# Nanobody design against the Rho-binding antiterminator of Pseudoteredinibacter isoporae

A histidine on a β-strand, with a ring that can both pack and form hydrogen bonds, was the most distinctive residue of this site on the Rho-binding antiterminator from Pseudoteredinibacter isoporae. The strands and loops around it offered a mixture of aliphatic, polar and charged side chains.

Target sequence: MLSCQIYDVLELCCIYHLAIKVELESGQCVHGVPSDLGKDHSGDEILEILLHAVPSKTKHAIKLSQIVSIEALVQNPHFDKVEFLPENKK

Starting nanobody (VHH) sequence: QVQLVESGGGLVQAGGSLRLSCAASGSTFGIALMGWYRQAPGKQREVVATSLDEDEIYYADSVKGRFTISRDNDKNTVDLQMNNLKPEDTADYYCRADQDSSIDRSSDYWGQGTQVTVSS

Computed backbone of the complex, before any changes:
């Protein structure tokens, strides 16, 4: 379960269209502009994001449970990087 | 693997201009972000300018109107035109390239840096 502070950062990214780098549990990293928070039809929490990928930008839904970190790619007063996993043992 | 080579740094008087260049080589397919960061002695690294694509260019407030980032995806280069330079712009400038990664590949690459010194 993610903290309220993480949900607040994600919401700010969506409201202000802040470009971010998302690191996934798989080790995959993707870049894009978030647009919304929601749930899929199975009830899993998702981040809706326009990914900047070759050959074209594509809209994706990323399950929040799969996110390890987000990093701001633009200067903003709210955050530089947020880790989604607890600081204790990994 | 991506290799980044910066050039264009040096010593310049306040009010002057420099153009930094960064060329990416190697496995450059899928680079999403290119940008410039800087770190002055004793300070934290900070973003200067980033380009996510042609239309998503971002600048730090301290350089807006003075610095211009430009990106050439055919050559895999990113340049930073720095005008009206100030002593507070003195720093090591680092090029960054970040790929959309597949599983088991590094996606985030940094150059070795180029020193910019602005004298008063």
């Amino acid at each position: 379960m993610l903290s309220c502070q993480i949900y607040d950062v994600l919401e700010l990214c969506c409201i202000y269209h802040l470009a971010i780098k998302v690191e996934l549990e798989s080790g995959q990293c993707v870049h894009g502009v978030p647009s919304d928070l929601g749930k899929d039809h199975s009830g899993d929490e998702i981040l809706e994001i326009l990914l900047h990928a070759v050959p074209s930008k594509t809209k994706h839904a990323i399950k929040l449970s799969q996110i390890v970190s987000i990093e701001a790619l633009v200067q903003n007063p709210h955050f530089d990087k947020v880790e989604f996993l607890p600081e204790n043992k990994k | 693997q991506v290799q980044l080579v910066e050039s264009g740094g040096g010593l310049v008087q306040a009010g002057g201009s420099l153009r930094l260049s960064c060329a990416a080589s190697g496995s450059t397919f899928g680079i999403a972000l290119m940008g410039w960061y800087r770190q002055a002695p004793g300070k934290q690294r900070e973003v200067v300018a980033t380009s996510l694509d042609e239309d998503e260019i971002y600048y730090a407030d301290s350089v807006k109107g003075r610095f211009t980032i430009s990106r050439d995806n055919d050559k895999n280069t990113v340049d930073l035109q720095m005008n009206n330079l100030k002593p507070e712009d003195t720093a090591d400038y680092y090029c960054r390239a970040d790929q959309d990664s597949s599983i088991d590949r590094s996606s985030d690459y940094w150059g070795q840096g180029t020193q910019v010194t602005v004298s008063s």

All structures and effects described here came from computation, and none was measured in an experiment. Residues are numbered sequentially along each chain, without an antibody numbering scheme, which makes that target histidine H31. Each variant was made from the baseline, meaning the best design up to that point. The first baseline was the starting nanobody, which could not be placed reliably on the target.

1. The replacement A32L in the binder's CDR1 lowered predicted affinity. Leucine added hydrophobic bulk where there had been only a methyl group, but neither design had a dependable binding pose, so no contact could explain the loss. Alanine was kept.

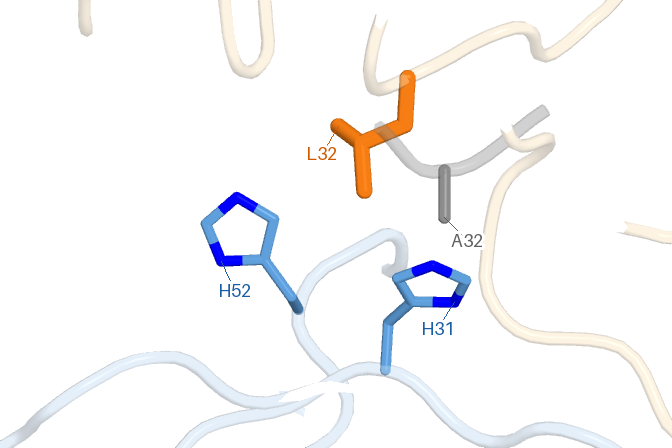
Binder replacement A32L with target H31 and H52, showing the old side chain in gray, the new one in orange and target residues in blue. Only one of the repeated predictions is pictured each time, with dashes for its possible hydrogen bonds; the text follows the consensus of the predictions, so the two can differ.

2. T50D and D53M, made together in CDR2, were computed to be unfavorable. The pair introduced a carboxylate at one position and removed one at another. The binder's placement remained uncertain, the two effects could not be separated, and both replacements were dropped.

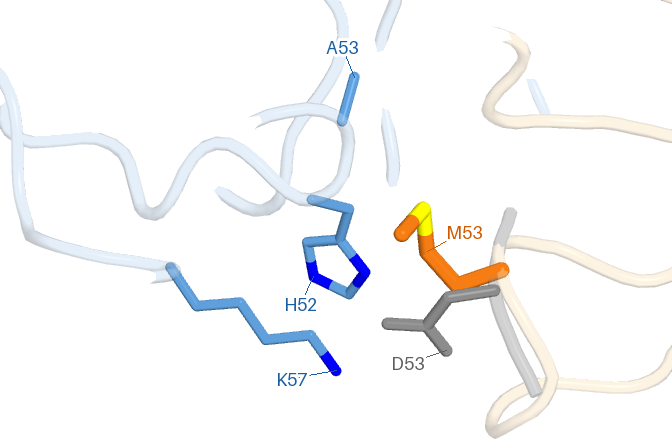
Binder replacement D53M with target H52, A53 and K57.

3. With Q99V and S101V in CDR3, predicted affinity was lower. Two polar side chains became branched and hydrophobic without giving the binder a well-defined position on the target. There were no trustworthy contacts to interpret, and the baseline stood.

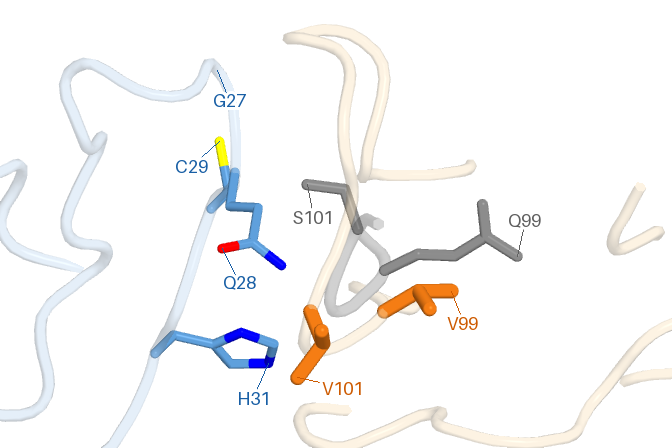
Binder replacements Q99V and S101V with target G27, Q28, C29 and H31.

4. L52R in CDR2 was computed to be unfavorable. It exchanged a compact hydrophobic side chain for a long, positively charged one. As the binding mode was unresolved with either residue, the structural cause stayed open, and leucine was retained.

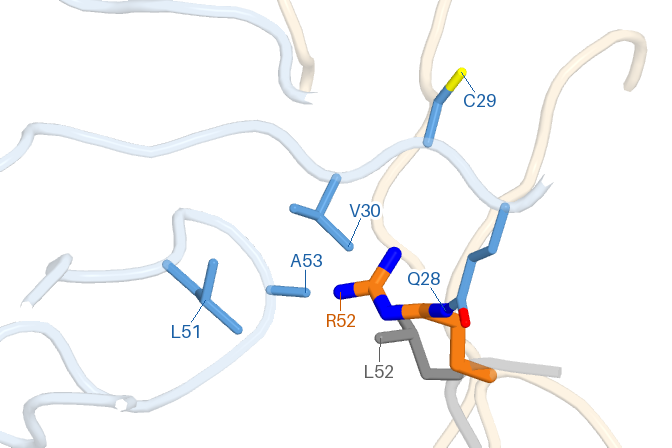
Binder replacement L52R with target Q28, C29, V30, L51 and A53, the old binder overlaid on the new pose.

5. S107P in CDR3 left predicted affinity about the same. Proline restricts the backbone and can stiffen a loop, but here the binder still had no settled orientation. The starting sequence remained the baseline.

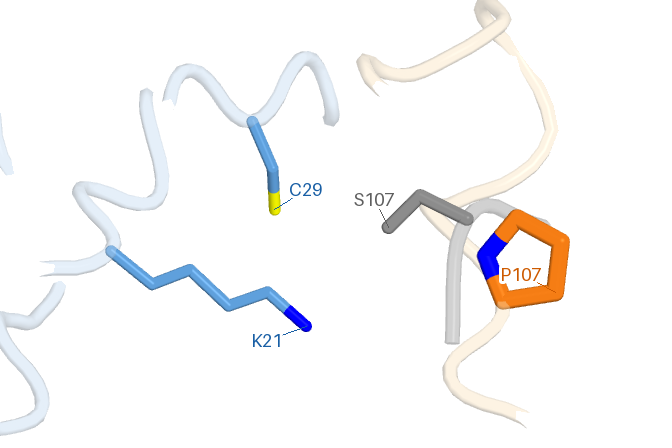
Binder replacement S107P with target K21 and C29.

6. D100E in CDR3 gave a lower predicted affinity. The replacement preserved the negative charge and lengthened the side chain by a methylene group. Neither complex was modelled firmly enough to show why that mattered, and aspartate stayed.

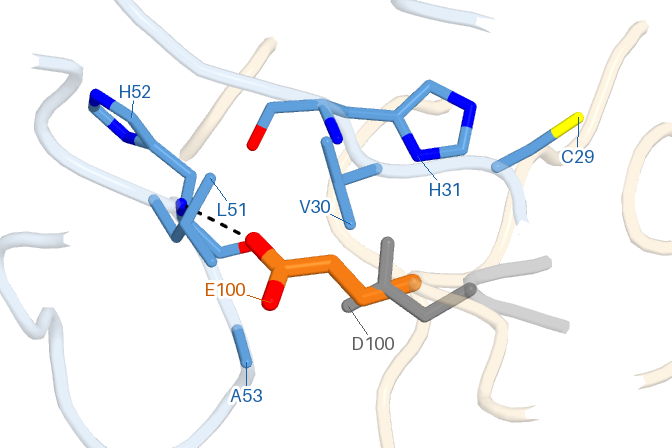
Binder replacement D100E with target C29, V30, H31, L51, H52 and A53.

7. D108E in CDR3 gave a higher predicted affinity. The binder now adopted a credible pose, in which its E108 formed a salt bridge with target K21, a strand residue, while also lying near the like charge of target E71. The longer side chain may have reached the lysine well enough to outweigh that repulsion, although there was no reliable aspartate geometry for comparison. This variant became the baseline.

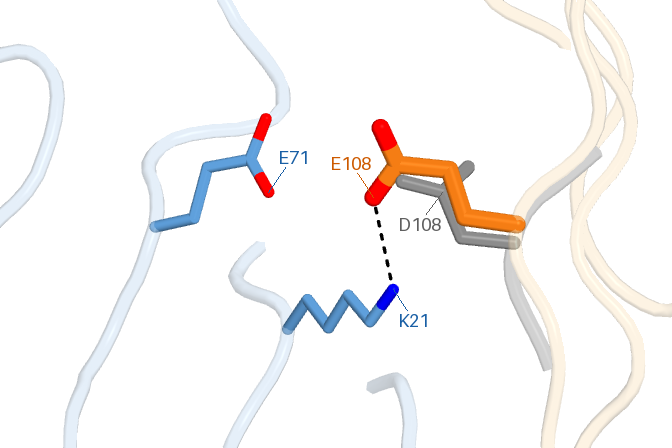
Binder replacement D108E with target K21 and E71.

8. The CDR3 pair S101V and S106Y was computed to be strongly unfavorable. In the baseline, binder S101 rested against target Q28 and made a main-chain hydrogen bond with the backbone of target C29, which binder S106 also touched. With valine and tyrosine, the defined pose was lost. Larger side chains plausibly crowded the loop's close approach to this strand, but neither could be blamed individually. Both serines were kept.

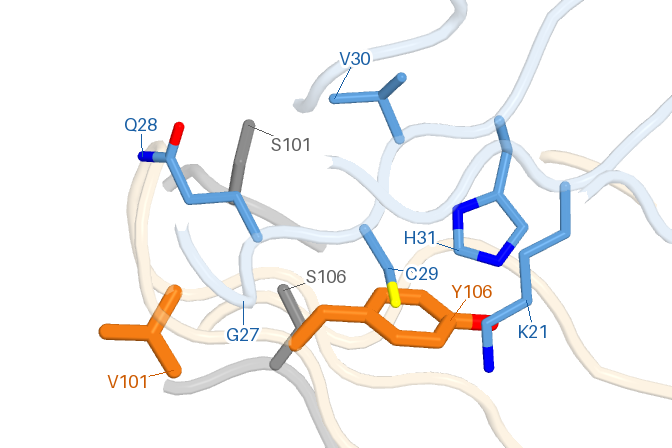
Binder replacements S101V and S106Y, overlaid on the earlier design's pose, with target K21, Q28, C29 and H31.

9. Combining Y58H in CDR2 with S107G in CDR3 raised predicted affinity. Binder Y58 had lain against target A19 and V74, whereas the smaller histidine touched only V74. Binder position 107 had no persistent contact before or after. Elsewhere in CDR2, L52 gained contact with target G32, and D55 took over the salt bridge to target K57 from E56, which now met target V33. This resettling of CDR2 may have supplied the benefit, though which replacement drove it was unclear. Both were carried forward.

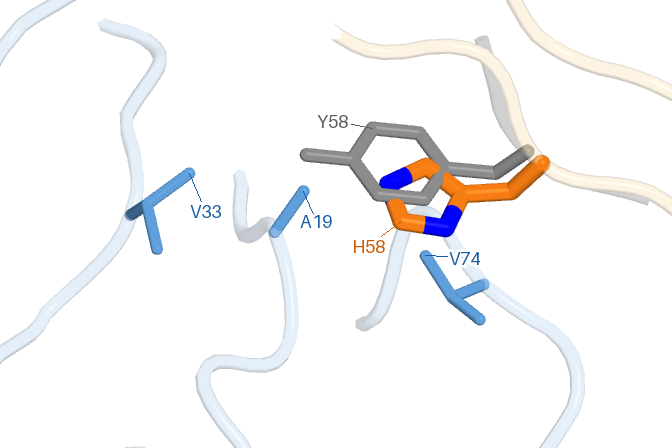
Binder replacement Y58H with target A19, V33 and V74.

10. For L52D in CDR2, predicted affinity was much lower. Binder L52 had nestled against target H31, G32 and H52, with its backbone hydrogen-bonded to that last histidine. The aspartate variant could no longer be positioned with confidence. A short carboxylate probably gave up the leucine's packing and was costly to remove from water. Together with the earlier arginine result, this suggested a position poorly suited to charge of either sign, and leucine stayed.

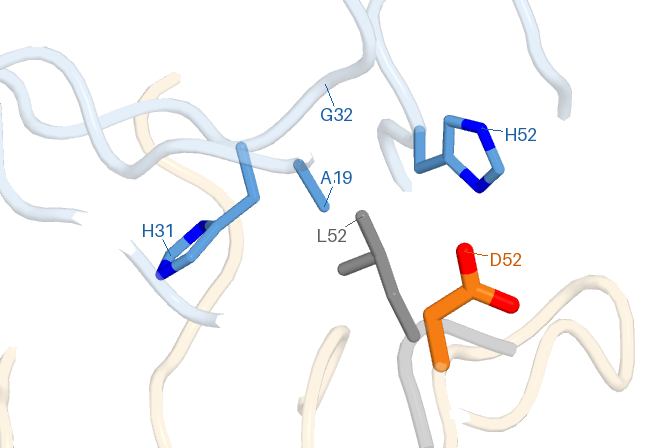
Binder replacement L52D, overlaid on the earlier design's pose, with target A19, H31, G32 and H52.

11. L33F in CDR1 was computed to be favorable. The binder's leucine had touched only target L73, while phenylalanine reached both L73 and H31. Its broad ring probably filled the space between the target's loop and strand more completely. Binder H58 also gained a hydrogen bond to the backbone of target Q75, as binder A60 lost contact with that residue. F33 joined the baseline.

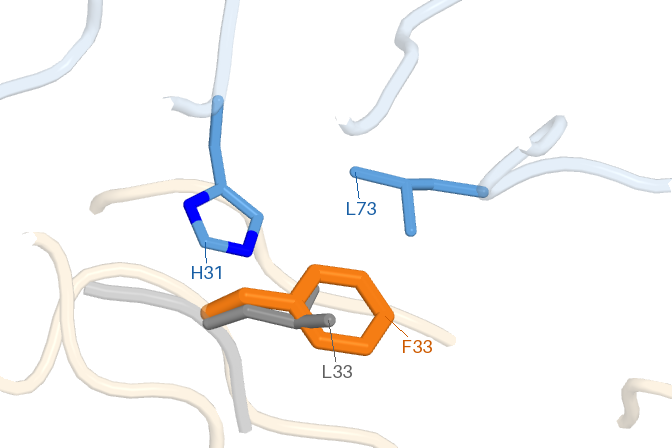
Binder replacement L33F with target H31 and L73.

12. When S101G and D104G were made in CDR3, predicted affinity was higher. Binder S101 had by then only grazed target Q28 and C29, whereas G101 used its backbone to hydrogen-bond with Q28 and with the main chain of C29. Position 104 made no lasting contact in either form. Binder A32 and I103 gained packing against target A53, and binder D53 gained a salt bridge with target K57. Glycine's small size and flexibility may have let the loop settle closer, but the two replacements were not tested apart. Both entered the baseline.

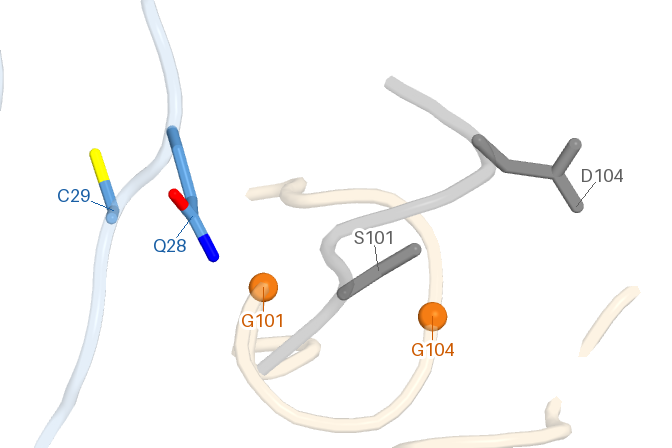
Binder replacements S101G and D104G with target Q28 and C29.

13. F33M in CDR1 lowered predicted affinity. Methionine still touched target H31 and L73, and binder L52 even gained contact with target A19, so the contacts alone did not account for the result. A flat, rigid ring may have fitted this surface better than a flexible chain, consistent with phenylalanine's earlier advantage over leucine. F33 was retained.

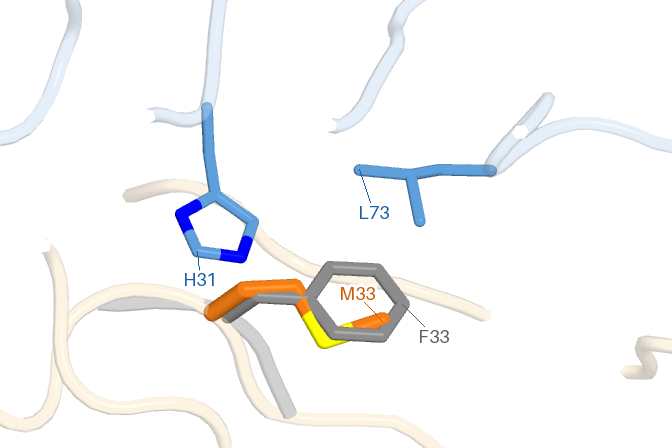
Binder replacement F33M with target H31 and L73.

14. T50Q with E56D, both in CDR2, was computed to be unfavorable. Binder T50 had hydrogen-bonded to the backbone of target L73, while glutamine merely leaned against that residue. Binder E56 had spanned target V33 and H52, while the shorter aspartate reached only H52. Either lost interaction could have contributed, and neither replacement was adopted.

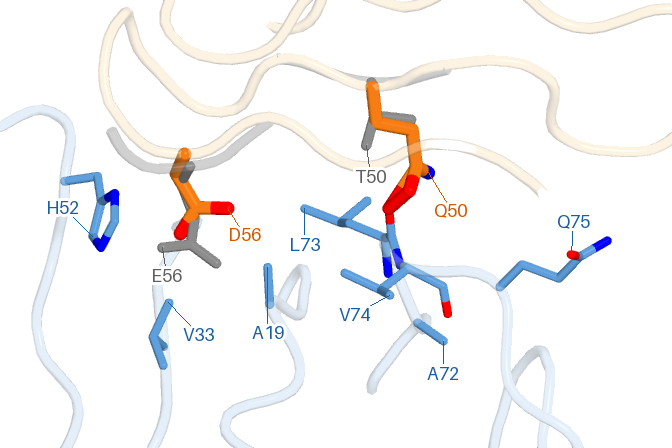
Binder replacements T50Q and E56D with target V33, H52, L73 and V74.

15. F33L in CDR1 and S106Y in CDR3 together made predicted affinity much lower. Leucine kept contact with target H31 and L73. Binder S106 had touched target Q28 and C29 and hydrogen-bonded to the C29 backbone. Tyrosine lost that bond but extended the packing to target K21 and H31, with hydrogen bonds to K21 and, through its own backbone, to Q28. Meanwhile, binder A32 parted from target A53, and binder D53 lost its salt bridge with target K57. The tyrosine may have gained local contacts by displacing the binder, but leucine had already fared worse than phenylalanine and could have shared the responsibility. The baseline was unchanged.

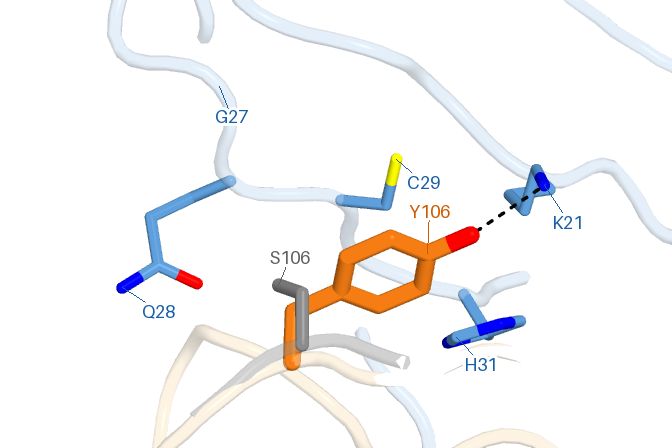
Binder replacement S106Y with target K21, G27, Q28, C29 and H31.

16. G30S in CDR1 was computed to be essentially neutral. Neither glycine nor serine made sustained contact with the target, which probably explained the tolerance. The backbone of binder G104 gained a hydrogen bond to target Q28 without any clear benefit, and the replacement was not carried forward.

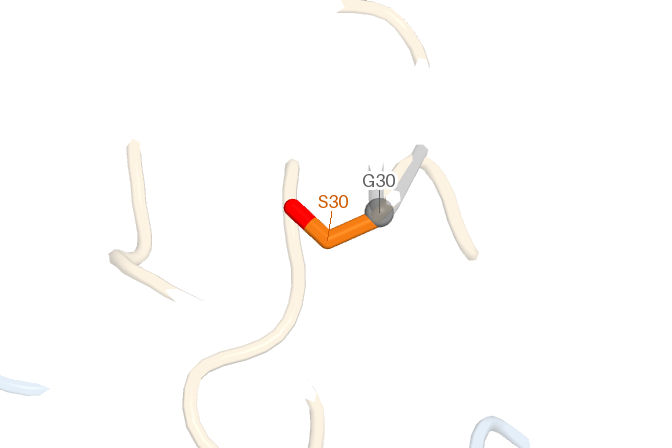
Binder replacement G30S, with no target residue near enough to be drawn.

The best design overall was variant 12, which carried L33F, Y58H, S101G, D104G, S107G and D108E. Its predicted affinity was much higher than that of the starting nanobody, and its interface was modelled with confidence.

Final nanobody sequence: QVQLVESGGGLVQAGGSLRLSCAASGSTFGIAFMGWYRQAPGKQREVVATSLDEDEIHYADSVKGRFTISRDNDKNTVDLQMNNLKPEDTADYYCRADQDGSIGRSGEYWGQGTQVTVSS

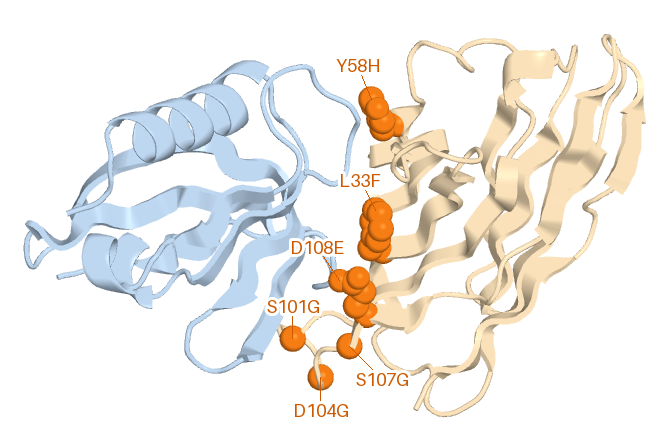
The whole final complex, with the target in pale blue, the binder in pale orange and side chains that differ from the start as orange spheres.

For this target, the predictions favored hydrophobic packing around H31, with an aromatic ring at binder position 33 reaching across to target L73 and a leucine at binder position 52 extending to target G32 and H52. Binder D98 and D100 supplied hydrogen bonds to target H31, while binder A32 and I103 covered target A53. Along the target loop from L73 to Q75, binder T50 and H58 offered polar groups to the backbone, although neither position was varied alone.

The favored design also met the target's lysines with acids. Binder D98 and E108 paired with target K21, and binder D53 and D55 with target K57, while binder R96 complemented target E71. Only position 108 among these was tested by itself, and glutamate was preferred to aspartate. Beside target Q28 and C29, the predictions favored small CDR3 residues able to hydrogen-bond with the strand, namely glycine at 101 and serine at 106. That preference rested on paired replacements, as did the glycines at 104 and 107.

The computed results argued against charge at binder position 52, leucine or methionine in place of the ring at 33, leucine at 32 and a longer acid at 100. Combinations that put valine at 101 or tyrosine at 106, or that replaced T50, were also unfavorable. Extra local contacts did not guarantee higher predicted affinity, so each replacement was best judged by what happened across the whole interface.